# Variants of a minibinder against a DUF4097 protein

The target is a DUF4097 domain-containing protein from Streptosporangiaceae, possibly just one domain of it.

Target sequence: MATLSGMSLLSWLARQSETQQQTHRRPVSRIELDLGIGEVRLVAGQAGQVGVERRMTWSGPKPVLEERWSGETFRVEATCDQDSLIAACWVGYRLTVPPGVTVDARTSEGDITLRDLTGVLRLATATGTITGTGLRTADVGAGTRMGDIVLRFVRAPGSLRTNSEAGDIDLEVPESDGYALDIRGGVGEQNIGVRATADAANIISVRNTAGGVRVAYLGS

Starting design, 66 residues: RRRIRPGNRTVADAVRDNLRSTLHFTFDMLFRALDPGGMSDDEVEARIAKHEAEVRHFLLFMAARQ

Predicted complex (target, then binder):
């Protein structure tokens, strides 16, 4: 039990933190985030740049951050090198992103929070909650295994697909001519308060095994 | 260097995650008592709510496998 013998409680008290900020002024059409343990926060910003804020907290080895550009794609990978139950290791990325950018954000443990985004979204965590507000995104996929999905759209999505094995899925969408609904839940209440139209252009798909499902109009 | 990805979660993985979460919560609350200026009352309430949600999701996950 090397980690338990290394004065882990005192190390946890002396855990360190670091915050860095940077702005990249260049064309960006796609952002890819792949974090091991940590949170993602994305907010809308100006065209032609991406603002990056990196937050790290650790008591053992410092988190390893790798960032690279490939054309108009900005990619982040963040890992914690130690699988300790008690050592602190946490990475937070907060990005200010251009209108219309495609986002592929993944974390193993941590929440994903989005505000005022307009591009295509692909979001996944294994343990954590996915929250989005002010969304004007046409194509959204969001999944977690243990956690909630809470998404609020100010413009009707064309395709919205959500899944959670254990947690609530709570979706708010604008009134429209109707939504094509494909909602398959296991154990839990379903509260569907939007107009269902089988041939609708706007599709909402929900899959959960345990937890509630709410699909409602924005503001209700 | 290994990437940690969302993937197939076993019962053992879920138990380990919940145990780590509970230990870290306990450490946060202990250190808040030792250094009250390190975390505001609002931050404490948010941390409690987050841990409550994590436990709820763990319990739902375990129940779904029964």
């Amino acid at each position: 039990m090397a980690t338990l013998s290394g004065m882990s409680l005192l190390s946890w008290l002396a855990r360190q933190s670091e915050t860095q900020q940077q702005t990249h002024r260049r064309p960006v059409s796609r952002i890819e985030l792949d974090l091991g343990i940590g949170e993602v926060r994305l907010v809308a910003g100006q065209a032609g740049q991406v603002g990056v804020e990196r937050r790290m907290t650790w008591s053992g080895p410092k988190p390893v951050l790798e960032e690279r550009w490939s054309g108009e794609t900005f990619r982040v990978e963040a890992t914690c090198d130690q699988d300790s139950l008690i050592a602190a290791c946490w990475v937070g990325y907060r990005l200010t992103v251009p209108p219309g950018v495609t986002v592929d954000a993944r974390t193993s443990e941590g929440d994903i929070t989005l505000r005022d985004l307009t591009g295509v979204l692909r979001l996944a965590t294994a343990t954590g909650t996915i929250t989005g507000t002010g969304l004007r995104t046409a194509d959204v996929g969001a999944g977690t295994r243990m956690g909630d999905i809470v998404l609020r759209f100010v413009r009707a999505p064309g395709s919205l697909r959500t899944n959670s094995e254990a947690g609530d899925i709570d979706l708010e969408v604008p009134e429209s001519d109707g939504y094509a609904l494909d909602i398959r839940g296991g154990v839990g209440e379903q509260n569907i308060g939007v107009r269902a139209t089988a041939d609708a252009a706007n599709i909402i798909s929900v899959r959960n095994t345990a937890g509630g499902v709410r699909v409602a109009y924005l503001g209700s | 260097r290994r990437r940690i990805r969302p993937g197939n979660r076993t019962v053992a993985d879920a138990v380990r995650d919940n145990l780590r979460s509970t230990l870290h919560f306990t450490f946060d609350m202990l250190f808040r008592a030792l250094d009250p200026g390190g975390m505001s009352d609002d931050e404490v309430e948010a941390r409690i709510a987050k841990h409550e949600a994590e436990v709820r999701h763990f319990l739902l996950f375990m129940a779904a496998r029964q």

All structures and outcomes here are computed predictions, and none has been checked by measurement.

The binder has an N-terminal loop and two helices. The loop lies along target D34, S108 and T125. Helix 1 runs past target E109 and L85 toward a mostly hydrophobic patch of target L9, W12 and L13. Helix 2 covers target M146 and A166 and pairs basic side chains with target D111, D148, E165 and D168. Each step edits the incumbent, the best design so far, and is judged against it.

## Step 1: R2Y and R20F

Binder R2, in the opening loop, only grazes target T79. Binder R20, in helix 1, rests on target L85 and forms a salt bridge with target E109. If R2Y and R20F are introduced, binding is predicted to weaken sharply, and the starting design stays.

The variant has no reliable placement on the target. Losing the R20 salt bridge is the likelier cause, though the two edits are not separated.

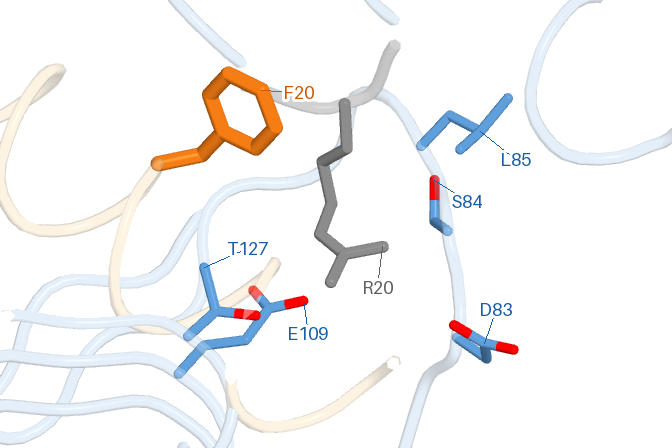
R20F laid onto the earlier pose near target L85 and E109, with the old side chain gray, the new one orange and target residues blue. Only one of the repeated predictions is pictured each time, with dashes for its possible hydrogen bonds; only those that persist from model to model count as bonds in the text.

## Step 2: H57F

Binder H57, in helix 2, lies against target M146, G147 and D148 and hydrogen-bonds to that aspartate. The binder bearing H57F is predicted to stick far worse than the incumbent and is set aside.

No trustworthy pose emerges. Phenylalanine keeps a ring but cannot supply the hydrogen bond, which suggests that target D148 needs a polar partner.

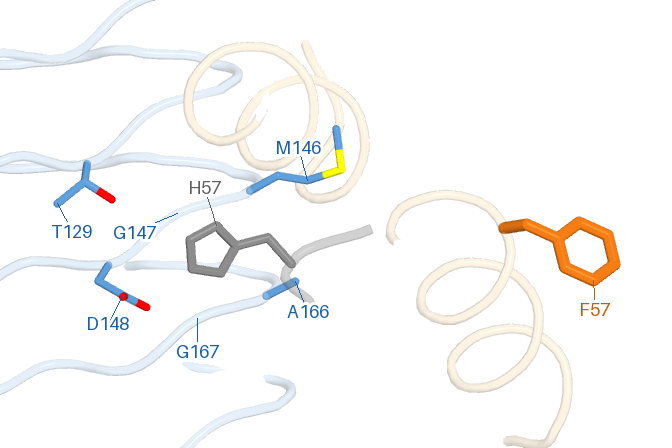
H57F laid onto the earlier pose beside target M146, G147 and D148.

## Step 3: L23G and F31L

In helix 1, binder L23 brushes target L85 and I86, while binder F31 sits against target L9, W12 and L13. It would seem that L23G with F31L leaves predicted affinity much lower, so neither is kept.

The model cannot place this variant with confidence. Glycine may destabilize the helix, and leucine may cover less of the patch. Either could be responsible.

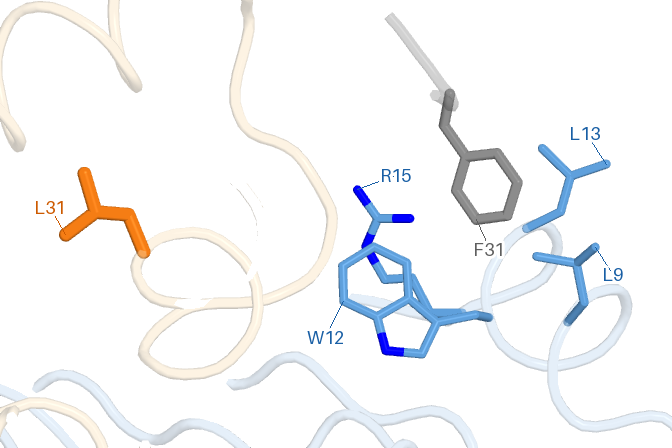
F31L laid onto the earlier pose near target L9, W12 and L13.

## Step 4: R3N and H24F

Binder R3, in the loop, pairs with target E77 but lies near positively charged target R75. Binder H24, in helix 1, touches target W12 and I86 and hydrogen-bonds to the backbone of target L85. Once R3N and H24F are made, the modelled interaction is undermined, and the incumbent stands.

Binder N3 meets target T79 and bonds to the backbone of target C80. Binder F24 contacts target W12, I86 and A88 without the histidine's hydrogen bond. The new contacts apparently fail to repay the lost polar ones, though neither edit can be blamed alone.

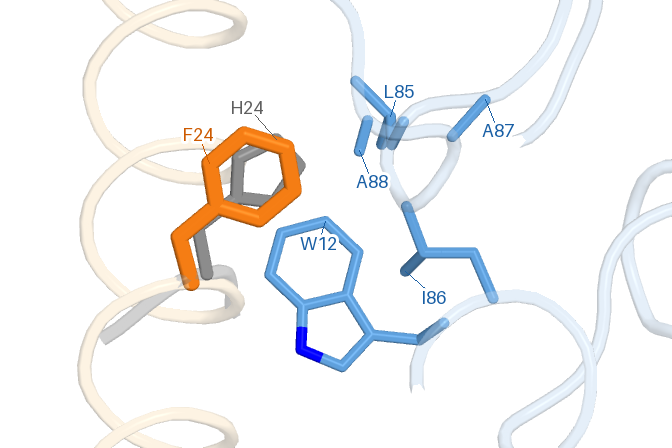
H24F among target W12, L85, I86 and A88.

## Step 5: L60S

Binder L60, in helix 2, covers target A166 and A210. As a result of L60S, predicted affinity decreases steeply, and leucine stays.

The variant's pose is uncertain. A small polar serine probably cannot fill the nonpolar space over the two alanines.

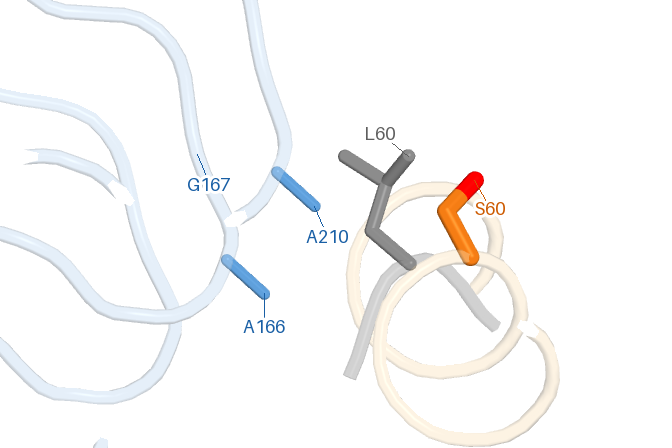
L60S near target A166, G167 and A210.

## Step 6: R1A and F61A

Binder R1, at the N-terminus, touches target V64, and binder F61, in helix 2, leans on target M146 and E165. Our model estimates that R1A with F61A greatly diminishes binding, so both are dropped.

No dependable arrangement is found. Removing the large ring beside target M146 is a plausible cause, but R1A may contribute.

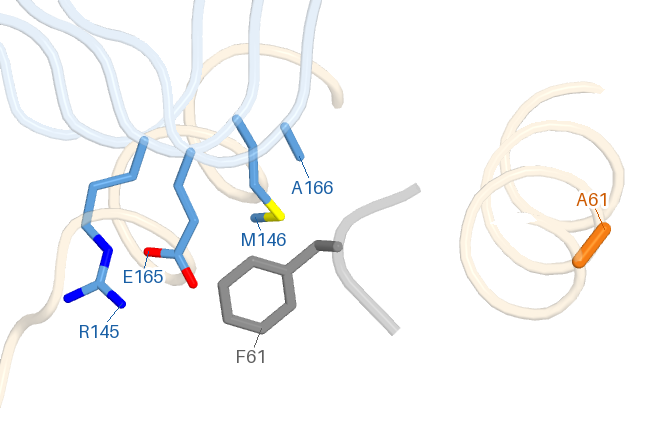
F61A laid onto the earlier pose beside target M146 and E165.

## Step 7: D17V

Binder D17, in helix 1, presses against target E109, bringing two negative charges together. If D17V is introduced, binding is predicted to improve greatly. This variant becomes the incumbent.

Binder V17 fits against target E109 and T127, probably replacing repulsion with compact, neutral packing. Elsewhere, binder H24 gains a hydrogen bond to the backbone of target A87. The opening loop loses its salt bridge to target E77, a hydrogen bond to target S108 and its unfavorable approach to target R75.

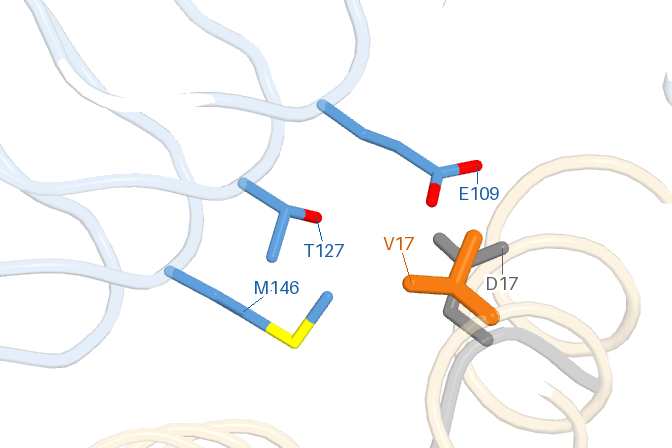
D17V beside target E109, T127 and M146.

## Step 8: L23I

Binder L23 now rests on target L85. The binder bearing L23I is expected to stick about as well as the incumbent, which is retained.

Binder I23 only skims target L85. That this costs so little suggests the contact is a minor one.

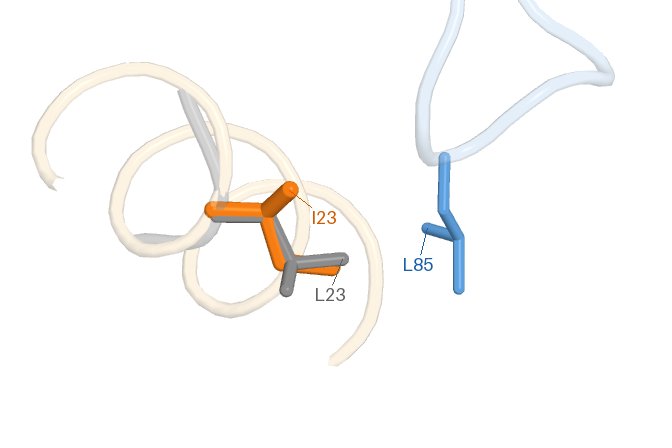
L23I next to target L85.

## Step 9: V17K

Binder V17 contacts target E109 and T127. It would seem that V17K leaves computed affinity far lower, so valine remains.

Lysine might be expected to pair with target E109, but it finds no lasting contact. The binder shifts, and its R16 loses a hydrogen bond to the backbone of target D83. With both aspartate and lysine ranking far below valine, this site appears to prefer a compact, uncharged side chain.

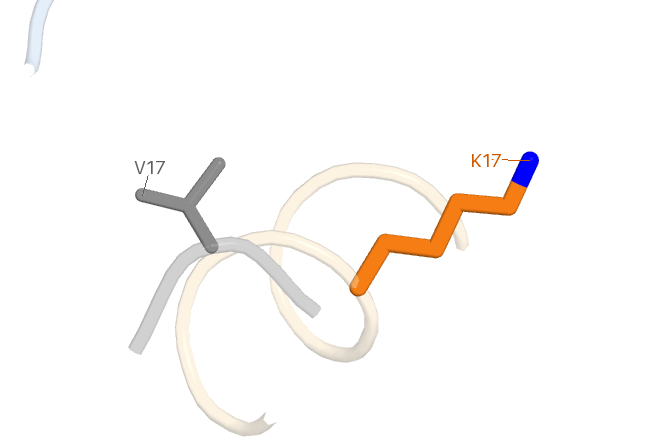
V17K with the old binder laid onto the new pose and no target residue close enough to draw.

## Step 10: H57R

Binder H57 still lies over target M146 and G147 and hydrogen-bonds to target D148. Once H57R is made, the predicted interaction is weakened, and histidine is kept.

Binder R57 touches the same methionine and glycine and forms a salt bridge with target D148, so the contacts alone do not explain the loss. Taken with H57F, the result suggests that histidine's size and hydrogen bonding both matter.

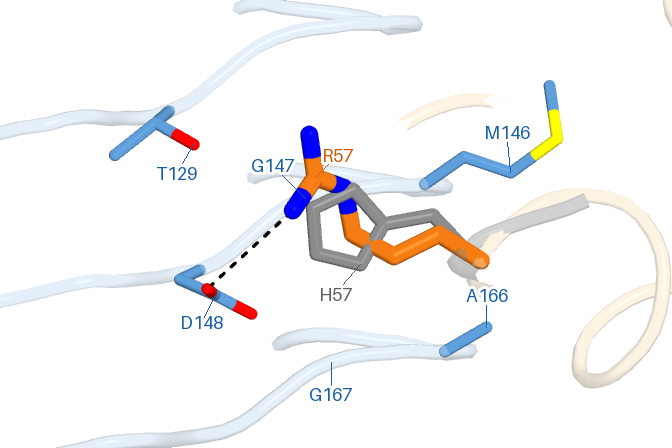
H57R beside target M146, G147 and D148.

## Step 11: V15R and F27L

In helix 1, binder V15 has no consistent target contact, while binder F27 nestles among target L9, W12 and I86. As a result of V15R and F27L, predicted affinity roughly holds. The incumbent is unchanged.

The new arginine also finds no steady partner, and binder L27 keeps target W12 and I86 but loses target L9. Gains elsewhere, including binder L23 and H24 against target I86, may compensate.

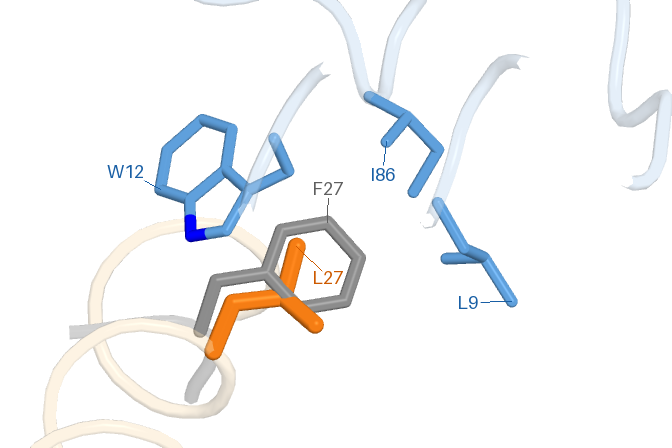
F27L among target L9, W12 and I86.

## Step 12: A14L and F58M

Binder A14 in helix 1 and F58 in helix 2 both touch target M146. Our model estimates that A14L with F58M leaves binding essentially unchanged, and neither is carried forward.

Both new side chains still meet target M146. Binder L14 also reaches target R145, and the opening loop gains contacts, without evident benefit. The surroundings of the methionine seem to accept more than one hydrophobic arrangement.

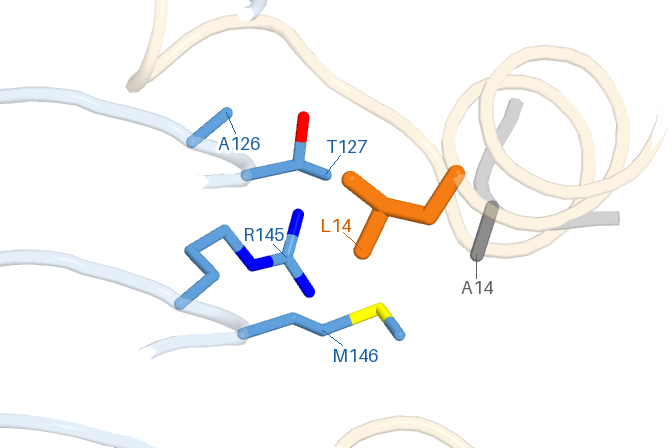
A14L near target R145 and M146.

## Step 13: K50Y

Binder K50, in helix 2, forms a salt bridge with target D111. If K50Y is introduced, binding is expected to weaken greatly, so lysine stays.

Binder Y50 hardly reaches target D111, and the binder changes position. The charge pair probably helps hold helix 2 in register, which a neutral ring does poorly.

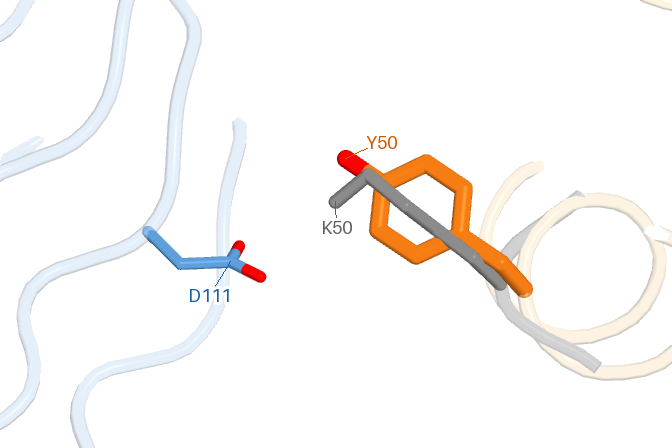
K50Y near target D111.

## Step 14: F31E and G38R

In the incumbent, binder F31 only brushes target L13 and R15, and binder G38, in the loop between the helices, has no stable contact. The binder bearing F31E and G38R is predicted to stick better than the incumbent and replaces it.

Binder E31 lies against target L13 and forms a salt bridge with target R15, while binder R38 brings a like charge near that same arginine. The salt bridge is a tempting explanation, but the gain belongs to the pair of edits.

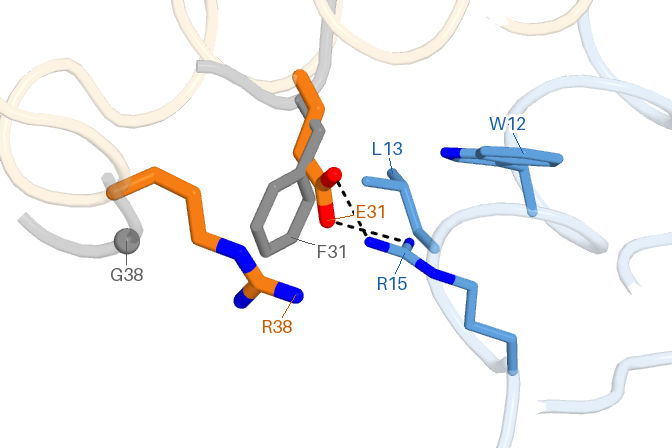
F31E and G38R near target W12, L13 and R15.

## Step 15: E31T

Binder E31 touches target L13 and pairs with target R15. It would seem that E31T leaves predicted affinity about where it was, and glutamate is retained.

Binder T31 keeps the contact with target L13 but has no salt bridge. Binder L34 now meets target L9, and binder R38 hydrogen-bonds to the backbone of target L13. The bridge therefore looks dispensable, perhaps because these contacts replace it.

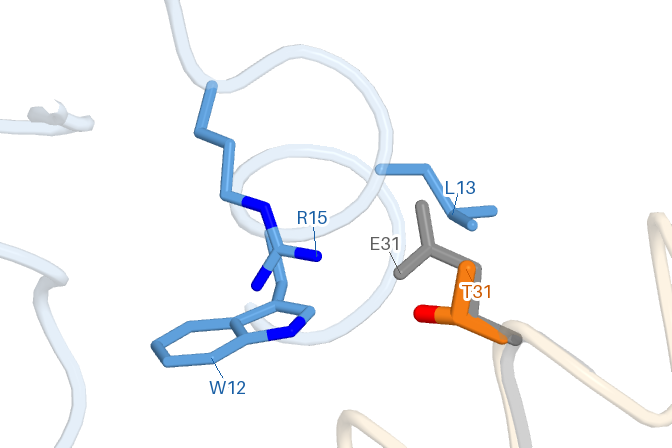
E31T near target W12, L13 and R15.

## Step 16: R9L and L23I

Binder R9, in the opening loop, has no persistent contact in the incumbent, and binder L23 lies on target L85. Once R9L and L23I are made, the modelled interaction is strengthened. Both enter the incumbent.

Binder L9 settles against target R145, which binder T10 and F61 cease to touch, and binder I23 meets target L4. Binder R3 gains a salt bridge to target D34 and hydrogen bonds to the target backbone at D34 and A78. L23I alone is neutral in step 8, which hints at R9L and a better seated loop, but that comparison uses a different background.

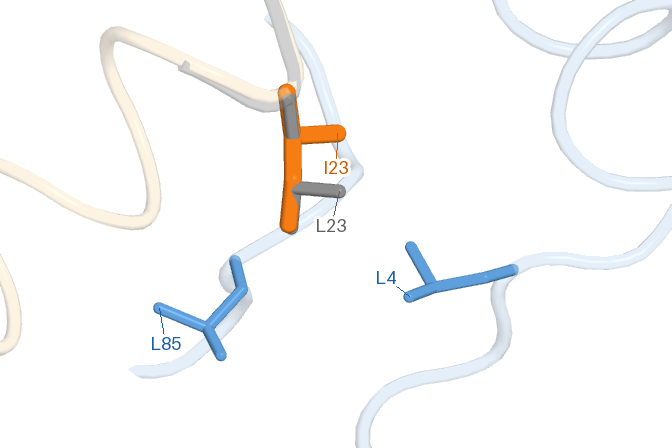
L23I with target L4 and L85.

## Step 17: R20E and L60F

Binder R20 pairs with target E109, rests on target L85 and hydrogen-bonds to the backbone of target Q82. Binder L60 covers target A166 and A210. As a result of R20E and L60F, predicted affinity decreases, and the incumbent stands.

Binder E20 still touches target L85 but now faces target E109 with a like charge. Binder F60 keeps both alanines and adds target G211, while binder R3 changes hydrogen-bond partners. The charge reversal is the likelier culprit, consistent with step 1, although it is not tested alone.

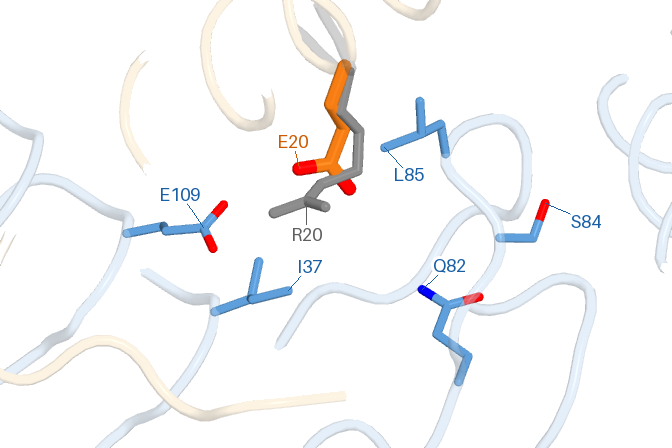
R20E near target Q82, L85 and E109.

## The best design and what the target favors

The best design is that of step 16, carrying R9L, D17V, L23I, F31E and G38R. It is predicted to bind far better than the start, and its interface is modelled with confidence.

Final sequence: RRRIRPGNLTVADAVRVNLRSTIHFTFDMLERALDPGRMSDDEVEARIAKHEAEVRHFLLFMAARQ

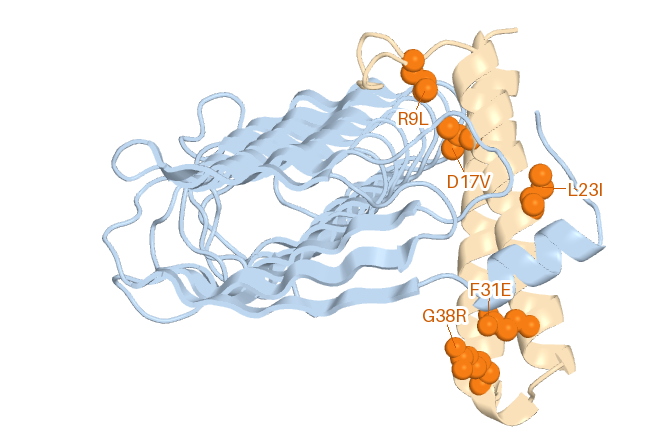
The whole final complex, with the target pale blue, the binder pale orange and side chains that differ from the start as orange spheres.

On helix 1, the predictions most clearly favor a compact nonpolar residue at binder position 17, against target E109 and T127. They also appear to favor arginine at 20 to pair with target E109 and histidine at 24 to bond to the target backbone, though both inferences rest on combined edits.

On helix 2, they favor lysine at binder position 50 for target D111, histidine at 57 for target D148, and a sizeable hydrophobic residue at 60 over target A166 and A210. A ring at binder position 61, beside target M146, probably helps too.

Other sites look more tolerant. Binder positions 14, 23, 27 and 58 accept alternative hydrophobic residues, and 31 takes glutamate or threonine alongside binder R38. Leucine at binder position 9 is favored together with isoleucine at 23.

The predictions argue against aspartate or lysine at binder position 17, serine at 60, and aromatic replacements that remove a salt bridge or hydrogen bond. Opposite charge alone is not enough: next to this target's acidic residues, a side chain apparently also has to fit.